Binder recognition of a host attachment protein

The target is a host attachment protein from Rhodanobacteraceae, possibly a single domain of it.

Target sequence: MPNTWILVADAARARLFESLRRGAEPVEIACYYYPDGRSPGRHLEHGRLPRTQESNSPSRHAIEPKTSLRDKHAQRFAETLGAVVRQGRREGRYDRLVLVAPPRFLGALHDSLDEATAACIVGEVRRELMTLSPAELRAHLPR

Starting binder sequence: EFTYKFEVDFYSEEEEKIFKKYKEKLKKVKSFEEAYKLFEELDEALRKLGGNVPFLFWFEYKRDRNR

In silico complex, binder last:
Amino acid sequence: MPNTWILVADAARARLFESLRRGAEPVEIACYYYPDGRSPGRHLEHGRLPRTQESNSPSRHAIEPKTSLRDKHAQRFAETLGAVVRQGRREGRYDRLVLVAPPRFLGALHDSLDEATAACIVGEVRRELMTLSPAELRAHLPR
Amino acid sequence: EFTYKFEVDFYSEEEEKIFKKYKEKLKKVKSFEEAYKLFEELDEALRKLGGNVPFLFWFEYKRDRNR
């Protein structure tokens, strides 16, 4: 009887659902909340574009875009969620994993998973479905 | 039975007082919907203080065995 975990997440919030058999309506079993410190006085001070180096050096180049504060927050949350699903796998809580997240956060989740946990992924939904009811969520899941 | 856990990274007495108030409310929560509403209220209250402290809440329902 394959248990399926469904993780619905974005960079600040996650809902974890369990489906005990194929076709069963998912039941929420956990939720996570990781706000990014959305203070009114807190700005994303990455609005100044990274400047090419103004020195006479021609090399500024391979300037990797600096990871924004928002990206660092998202990575940290993805690592936390990755640990949650890894622990569930180790405990035998599920056989199949479905990820539901916006594309950018889905990438962060993948970066945070080990190979054994990633092998449990049977479906991915690249959408923001955080507000759906379990019945509505079920309609978006792979069969 | 609902269980919960916090990881919190703040040092202001004002933030700590607000957090303690909401911690007591969370002990009485009986649904994920109530938990989400309290999390949003707490987040807003901390943001009004200018807080930039990430915190992680998770809230889990574990079914008791019958009896």

Every structure and binding effect described here is a computational prediction, not a measurement.

The first candidate changes the binder from Y to M at position 36, F to A at 39 and P to Q at 54. In the binder's second helix, Y36 lies against target R13, R15 and C31 and hydrogen-bonds to the backbone of A14, while F39 rests on target Y33. Loop residue P54 grazes target R76. The variant is predicted to bind far more tightly than the starting design and becomes the best design so far. The binder repositions, with M36 against target R13, C31 and Y33, and A39 still on Y33. Binder E40 gains a salt bridge to target R13, and binder E60 a hydrogen bond to target Y32. Smaller side chains may let the helix settle better, though no substitution can be credited alone.

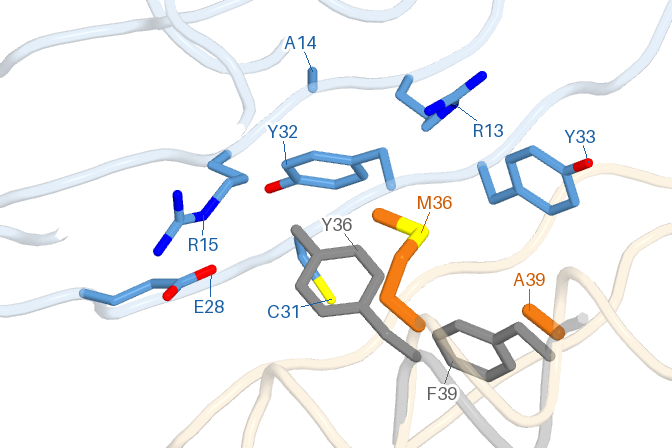
Y to M at 36 and F to A at 39, with old side chains gray, new ones orange, and target residues, including R13, C31 and Y33, blue. Dashes in these pictures mark polar contacts in a single prediction; the text follows the consensus of the predictions, so the two can differ.

The next candidate has M to W at position 36 and E to T at 60. Binder M36 touches target R13, C31 and Y33, and E60, on the second strand, meets target A30 and Y32. The modelled bond with the target is much weaker than in the best design so far. W36 adds contact with target R15, but T60 loses the Y32 hydrogen bond and the E40 salt bridge disappears. The bulky ring may disturb that bridge, and threonine is probably too short to replace glutamate.

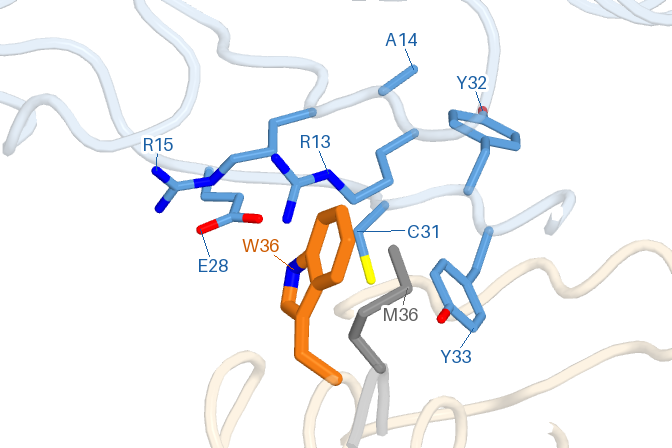
M to W at 36, near target R13, R15, C31 and Y33.

Another candidate combines F to S at position 32, F to H at 55 and E to R at 60. The binder's helical F32 covers target E28 through C31, loop residue F55 lies on target Y33 and P35, and E60 hydrogen-bonds to target Y32. Predicted affinity turns out far lower. No reliable placement emerges, so the lost hydrophobic surface and the reversed charge remain only possible causes.

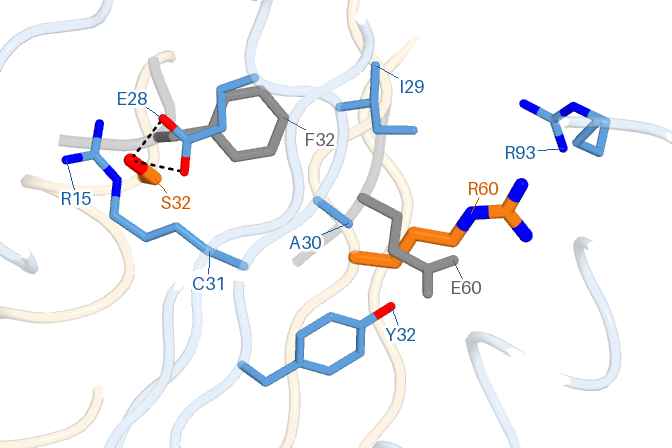
F to S at 32 and E to R at 60, with target E28 through Y32.

E to A at position 40 and D to E at 43 alter the acids of the binder's second helix. E40 pairs with target R13, while D43 pairs with target R38, hydrogen-bonds to Y33 and touches P35. This form is predicted to grip the target much less tightly. Its position on the target is uncertain. Alanine cannot form a salt bridge, and the longer glutamate may misplace its charge.

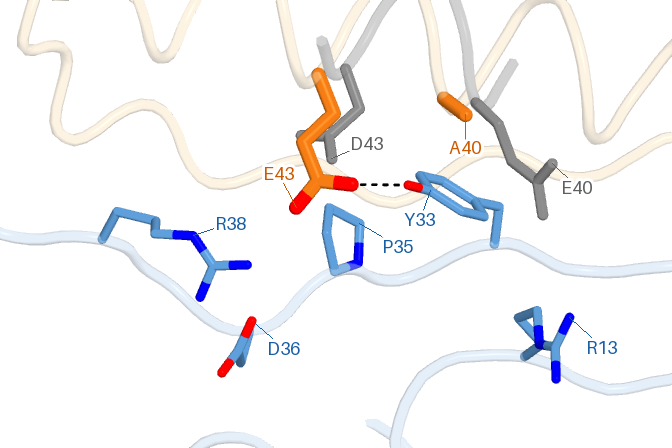
E to A at 40 and D to E at 43, with target R13, Y33 and R38.

R to E at position 47 is tested alone. The binder's helical R47 hydrogen-bonds to target S39 but lies near the like charges of target R38 and R42. The modelled complex appears more stable, and this becomes the best design so far. E47 forms a salt bridge with target R42 and touches H43, so the gain plausibly comes from turning repulsion into attraction.

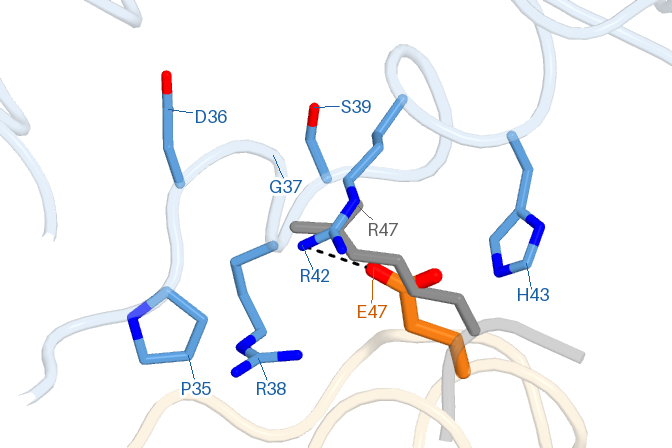
R to E at 47, near target R38, R42 and H43.

A to F at position 39, E to R at 47 and R to I at 63 come next. Binder A39 touches target Y33, E47 pairs with target R42, and loop residue R63 has no lasting contact. The model would expect greatly diminished binding. F39 still meets target Y33 and I63 reaches target V27 and I29, but the binder shifts and its F32 leaves target E28 through A30. R47 exchanges the salt bridge for a hydrogen bond to the target D36 backbone. Restoring the positive charge probably accounts for part of the loss.

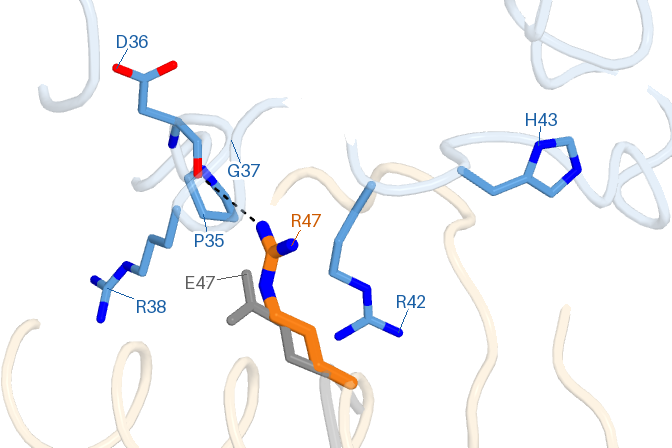
E to R at 47, near target D36, R38 and R42.

The following candidate carries N to D at position 52, L to A at 56 and R to Q at 65. Binder loop residues N52 and R65 make no persistent contact, whereas L56, on the second strand, nestles against target Y34, F77 and T80. The variant is predicted to bind far less tightly than the best design so far. The binder moves, D52 only brushes target R38, and A56 keeps just Y34. Alanine seems too small to reach the target helix bearing F77 and T80.

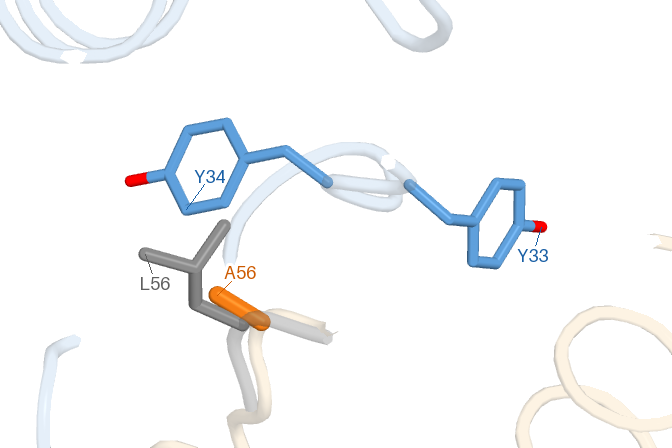
L to A at 56, with target Y33 and Y34 and the old binder overlaid on the new pose.

V to H at position 53, Q to L at 54 and F to K at 55 rework a binder loop. The V53 backbone hydrogen-bonds to target R38, Q54 touches target Y34, and F55 rests on target Y33 and P35. The predicted bond with the target is weaker. L54 takes up contact with Y33 and P35, but H53 loses the hydrogen bond and K55 only skims the surface. Lysine is probably a poor match for these rings, especially near the target's arginines.

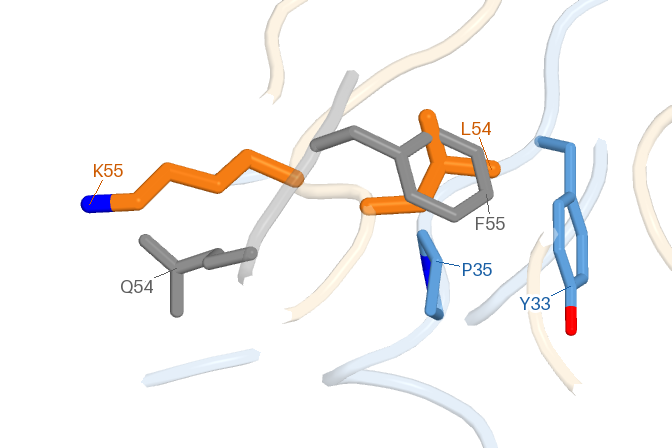
Q to L at 54 and F to K at 55, with target Y33 and P35 and the old binder overlaid on the new pose.

E to A at position 44 alters a helical binder residue with no regular target contact. Computed affinity is about unchanged, and the substitution is not adopted here. A44 also stays clear of the target, which likely explains the tolerance, although binder M36 loses touch with target R13 and binder V53 with target R38.

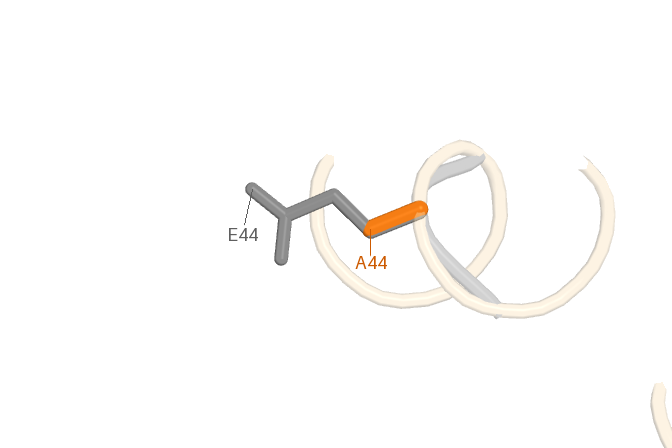
E to A at 44, with the old binder overlaid on the new pose and no target residue close enough to draw.

F to W at position 55 is paired with R to G at 63. Binder F55 lies on target Y33 and P35, while R63 has no settled partner. This form is expected to grip the target less tightly. W55 meets the same residues and G63 meets none, so the contacts do not explain the decline.

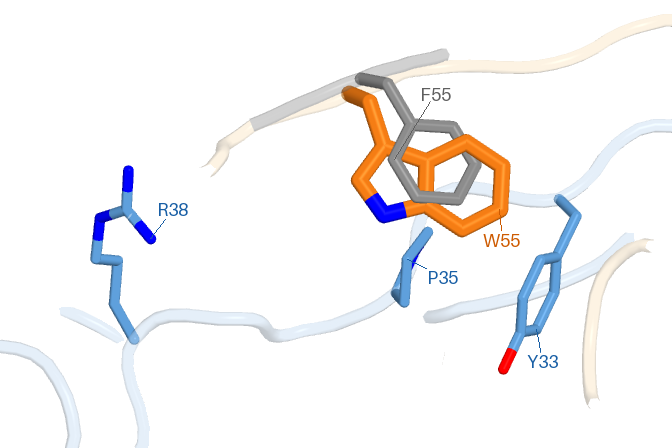
F to W at 55, with target Y33, P35 and R38.

A further candidate has M to I at position 36, E to L at 40 and L to Y at 56. Binder M36 touches target R13, C31 and Y33, E40 pairs with R13, and L56 meets target Y34, F77 and T80. The predicted complex appears far less stable than the best design so far. Y56 keeps the leucine's partners, but I36 loses C31, and L40 stays on Y33 without a salt bridge. The missing charge is a likely contributor.

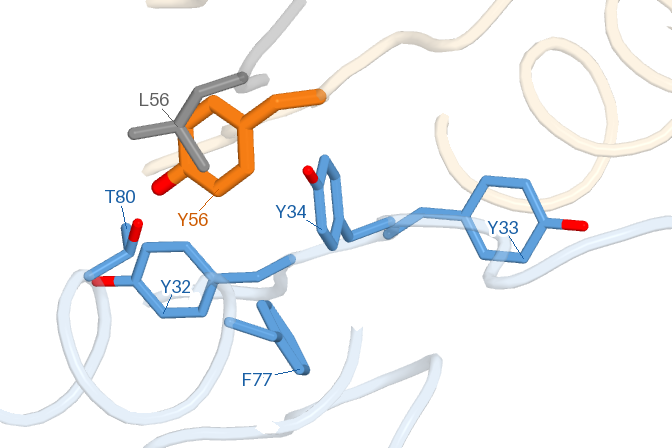
L to Y at 56, with target Y34, F77 and T80.

F to V at position 57 is made alone. The binder's F57 pairs its strand backbone with that of target Y33 and also lays its side chain against that residue. The model would expect sharply diminished binding. V57 preserves the backbone hydrogen bond but loses the side-chain contact. Strand pairing thus seems insufficient without the ring, which may also support the binder's own core.

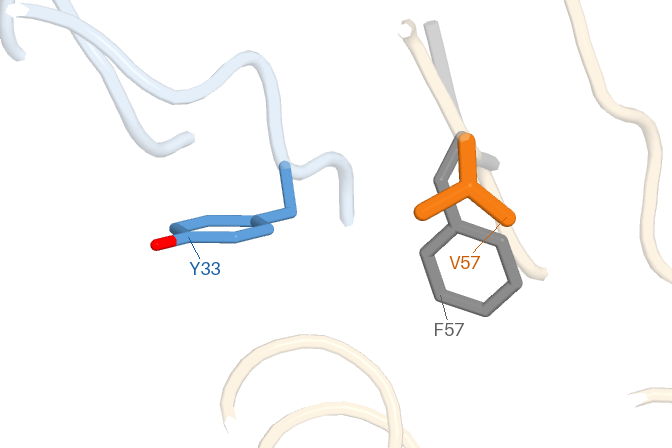
F to V at 57, beside target Y33.

D to G at position 43 is also made alone. Binder D43 engages target Y33, P35 and R38. The variant is predicted to bind much less tightly. G43 holds none of these contacts, and binder V53 and Q54 lose theirs with target R38 and Y34. The aspartate appears to anchor this region, although glycine may also loosen the helix.

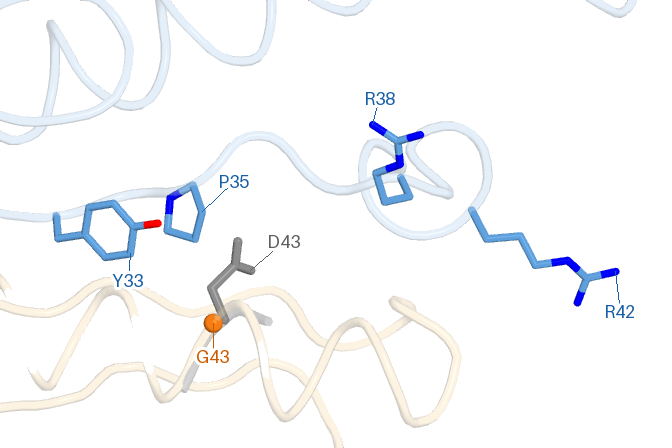
D to G at 43, with target Y33, P35 and R38.

The next candidate joins F to P at position 32, E to A at 44 and W to S at 58. Binder F32 covers target E28 through C31, E44 lacks a stable partner, and strand residue W58 touches target Y32 and V84. The computed bond with the target is stronger, making this the best design so far. P32 retains target E28, A30 and C31, and S58 retains Y32. Binder E60 and Y61 gain packing against target Y32 and I29, though binder R63 nears the like charge of target R93. Since A44 alone was neutral, the other substitutions probably matter more, perhaps by letting the strands fit more closely.

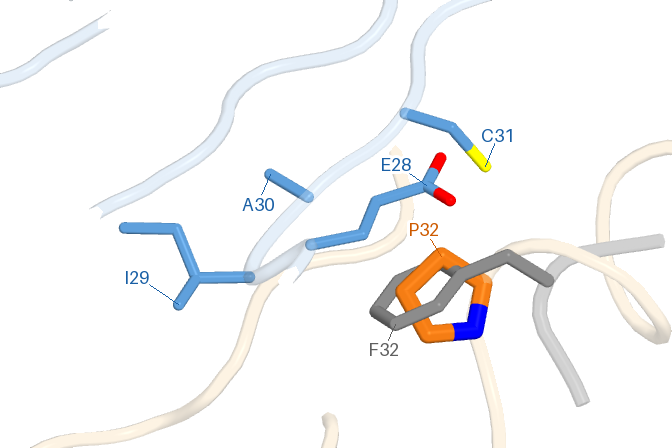
F to P at 32, with target E28 through C31.

F to L at position 2 accompanies M to R at 36. F2, on the binder's first strand, touches target I29, and M36 touches target R13, C31 and Y33. Predicted affinity falls steeply. The model finds no convincing arrangement. An arginine beside target R13 could be repelled, but the smaller residue at 2 may also contribute.

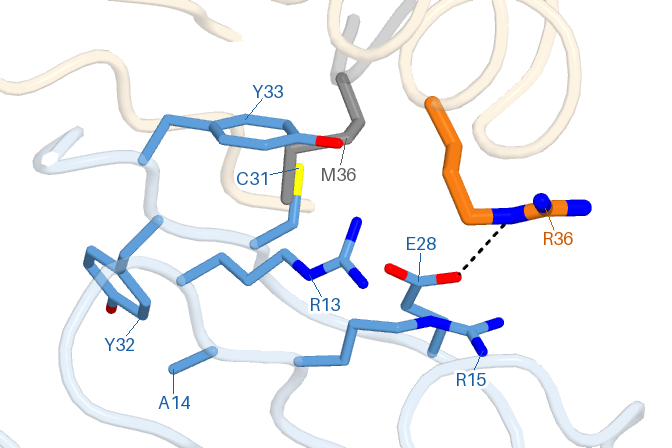
M to R at 36, near target R13, R15, C31 and Y33.

V to T at position 53, L to S at 56 and R to K at 65 follow. Binder V53 bonds through its backbone to target R38, L56 rests on target Y34 and T80, and R65 has no lasting contact. This form is predicted to grip far less tightly. T53 merely grazes R38, and S56 keeps only Y34. As with alanine, a short side chain at 56 probably leaves the site underfilled.

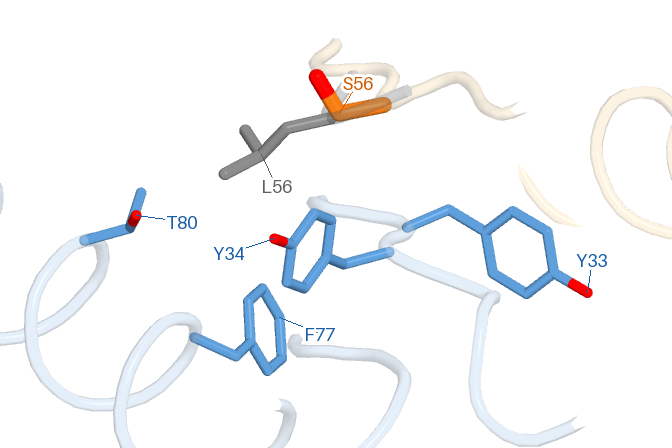
L to S at 56, with target Y34, F77 and T80.

Another candidate has D to L at position 43 and R to E at 65. Binder D43 makes its polar bonds with target Y33 and R38, while R65 has no consistent partner. The modelled complex appears much less stable. No dependable binding geometry emerges. Leucine can make neither polar bond, and the result with glycine points to position 43 as the likelier cause.

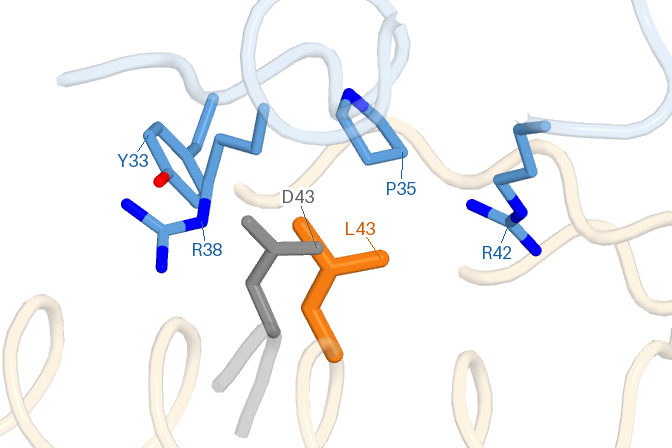
D to L at 43, with target Y33, P35 and R38.

E to M at position 15, F to L at 57 and R to A at 65 are tried together. Binder E15, in the first helix, and R65 make no sustained contact, whereas F57 meets target Y33 through backbone and side chain. The model would expect greatly diminished binding. It cannot place the binder with confidence. Together with the valine result, this suggests that an aliphatic side chain replaces the ring at 57 poorly.

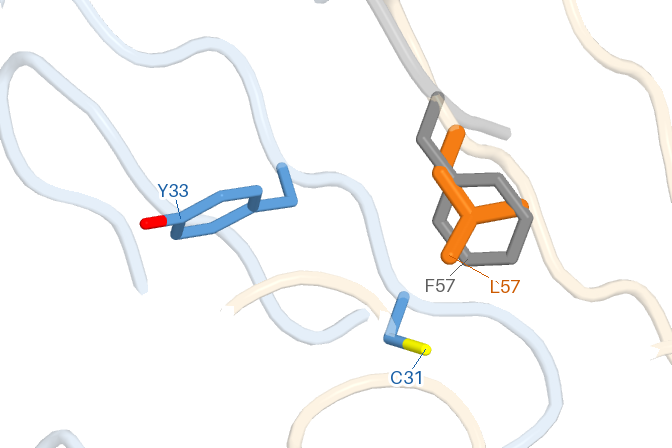
F to L at 57, with target C31 and Y33.

G to S at position 51 is combined with F to Y at 59. The binder's loop residue G51 brushes target R42, and strand residue F59 both pairs with the backbone of target C31 and rests against it. The variant is predicted to bind more tightly than the best design so far and replaces it. S51 gains a backbone hydrogen bond to target R38, while Y59 keeps the strand pairing without the packing contact. The new bond may explain the gain, but neither substitution is tested alone.

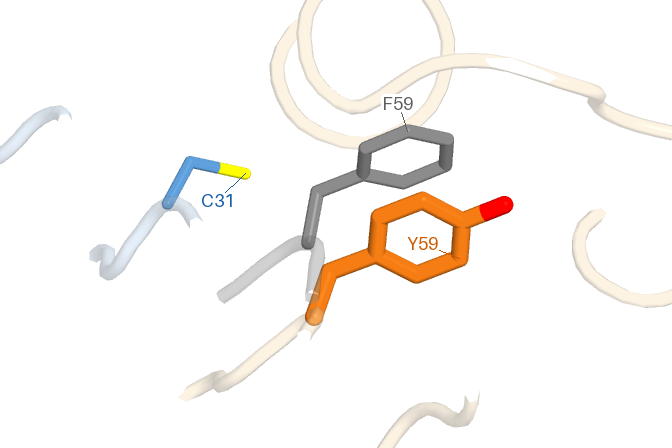
F to Y at 59, beside target C31.

This candidate is the best overall and is predicted to bind far more tightly than the starting design. It carries P32, M36, A39, A44, E47, S51, Q54, S58 and Y59.

Final binder sequence: EFTYKFEVDFYSEEEEKIFKKYKEKLKKVKSPEEAMKLAEELDAALEKLGSNVQFLFSYEYKRDRNR

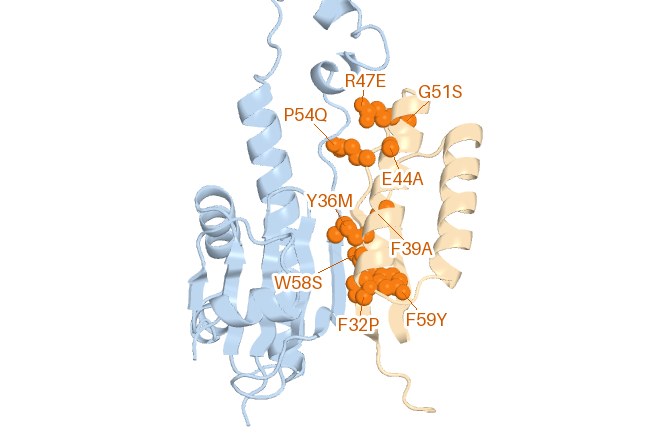
The whole final complex, with the target pale blue, the binder pale orange and side chains that differ from the start as orange spheres.

The predictions favor a binder that pairs a strand with the target's, with binder positions 57, 59 and 61 bonded to the backbones of target Y33, C31 and I29. Target Y33 is the hub, surrounded by binder M36, A39, E40, D43, F55 and F57. The clearest requirements, from single substitutions, are the phenylalanine at 57 and the aspartate at 43, which engages target Y33 and R38.

The target's arginines favor acidic partners, with binder E40 facing R13 and D43 facing R38, and the backbone at binder 51 and 53 also bonding to R38. Glutamate is preferred over arginine at binder 47, although its bridge to target R42 is not a steady feature of the final model.

Evidence from combined substitutions favors leucine at binder 56 against target Y34, F77 and T80, methionine at 36, phenylalanine at 55 and glutamate at 60 for target Y32. Bulk is not always useful, since the best design has small residues at 32, 39 and 58. The predictions argue against positive charge near the target's arginines, loss of the acids at 40 and 43, and smaller side chains at 56 and 57.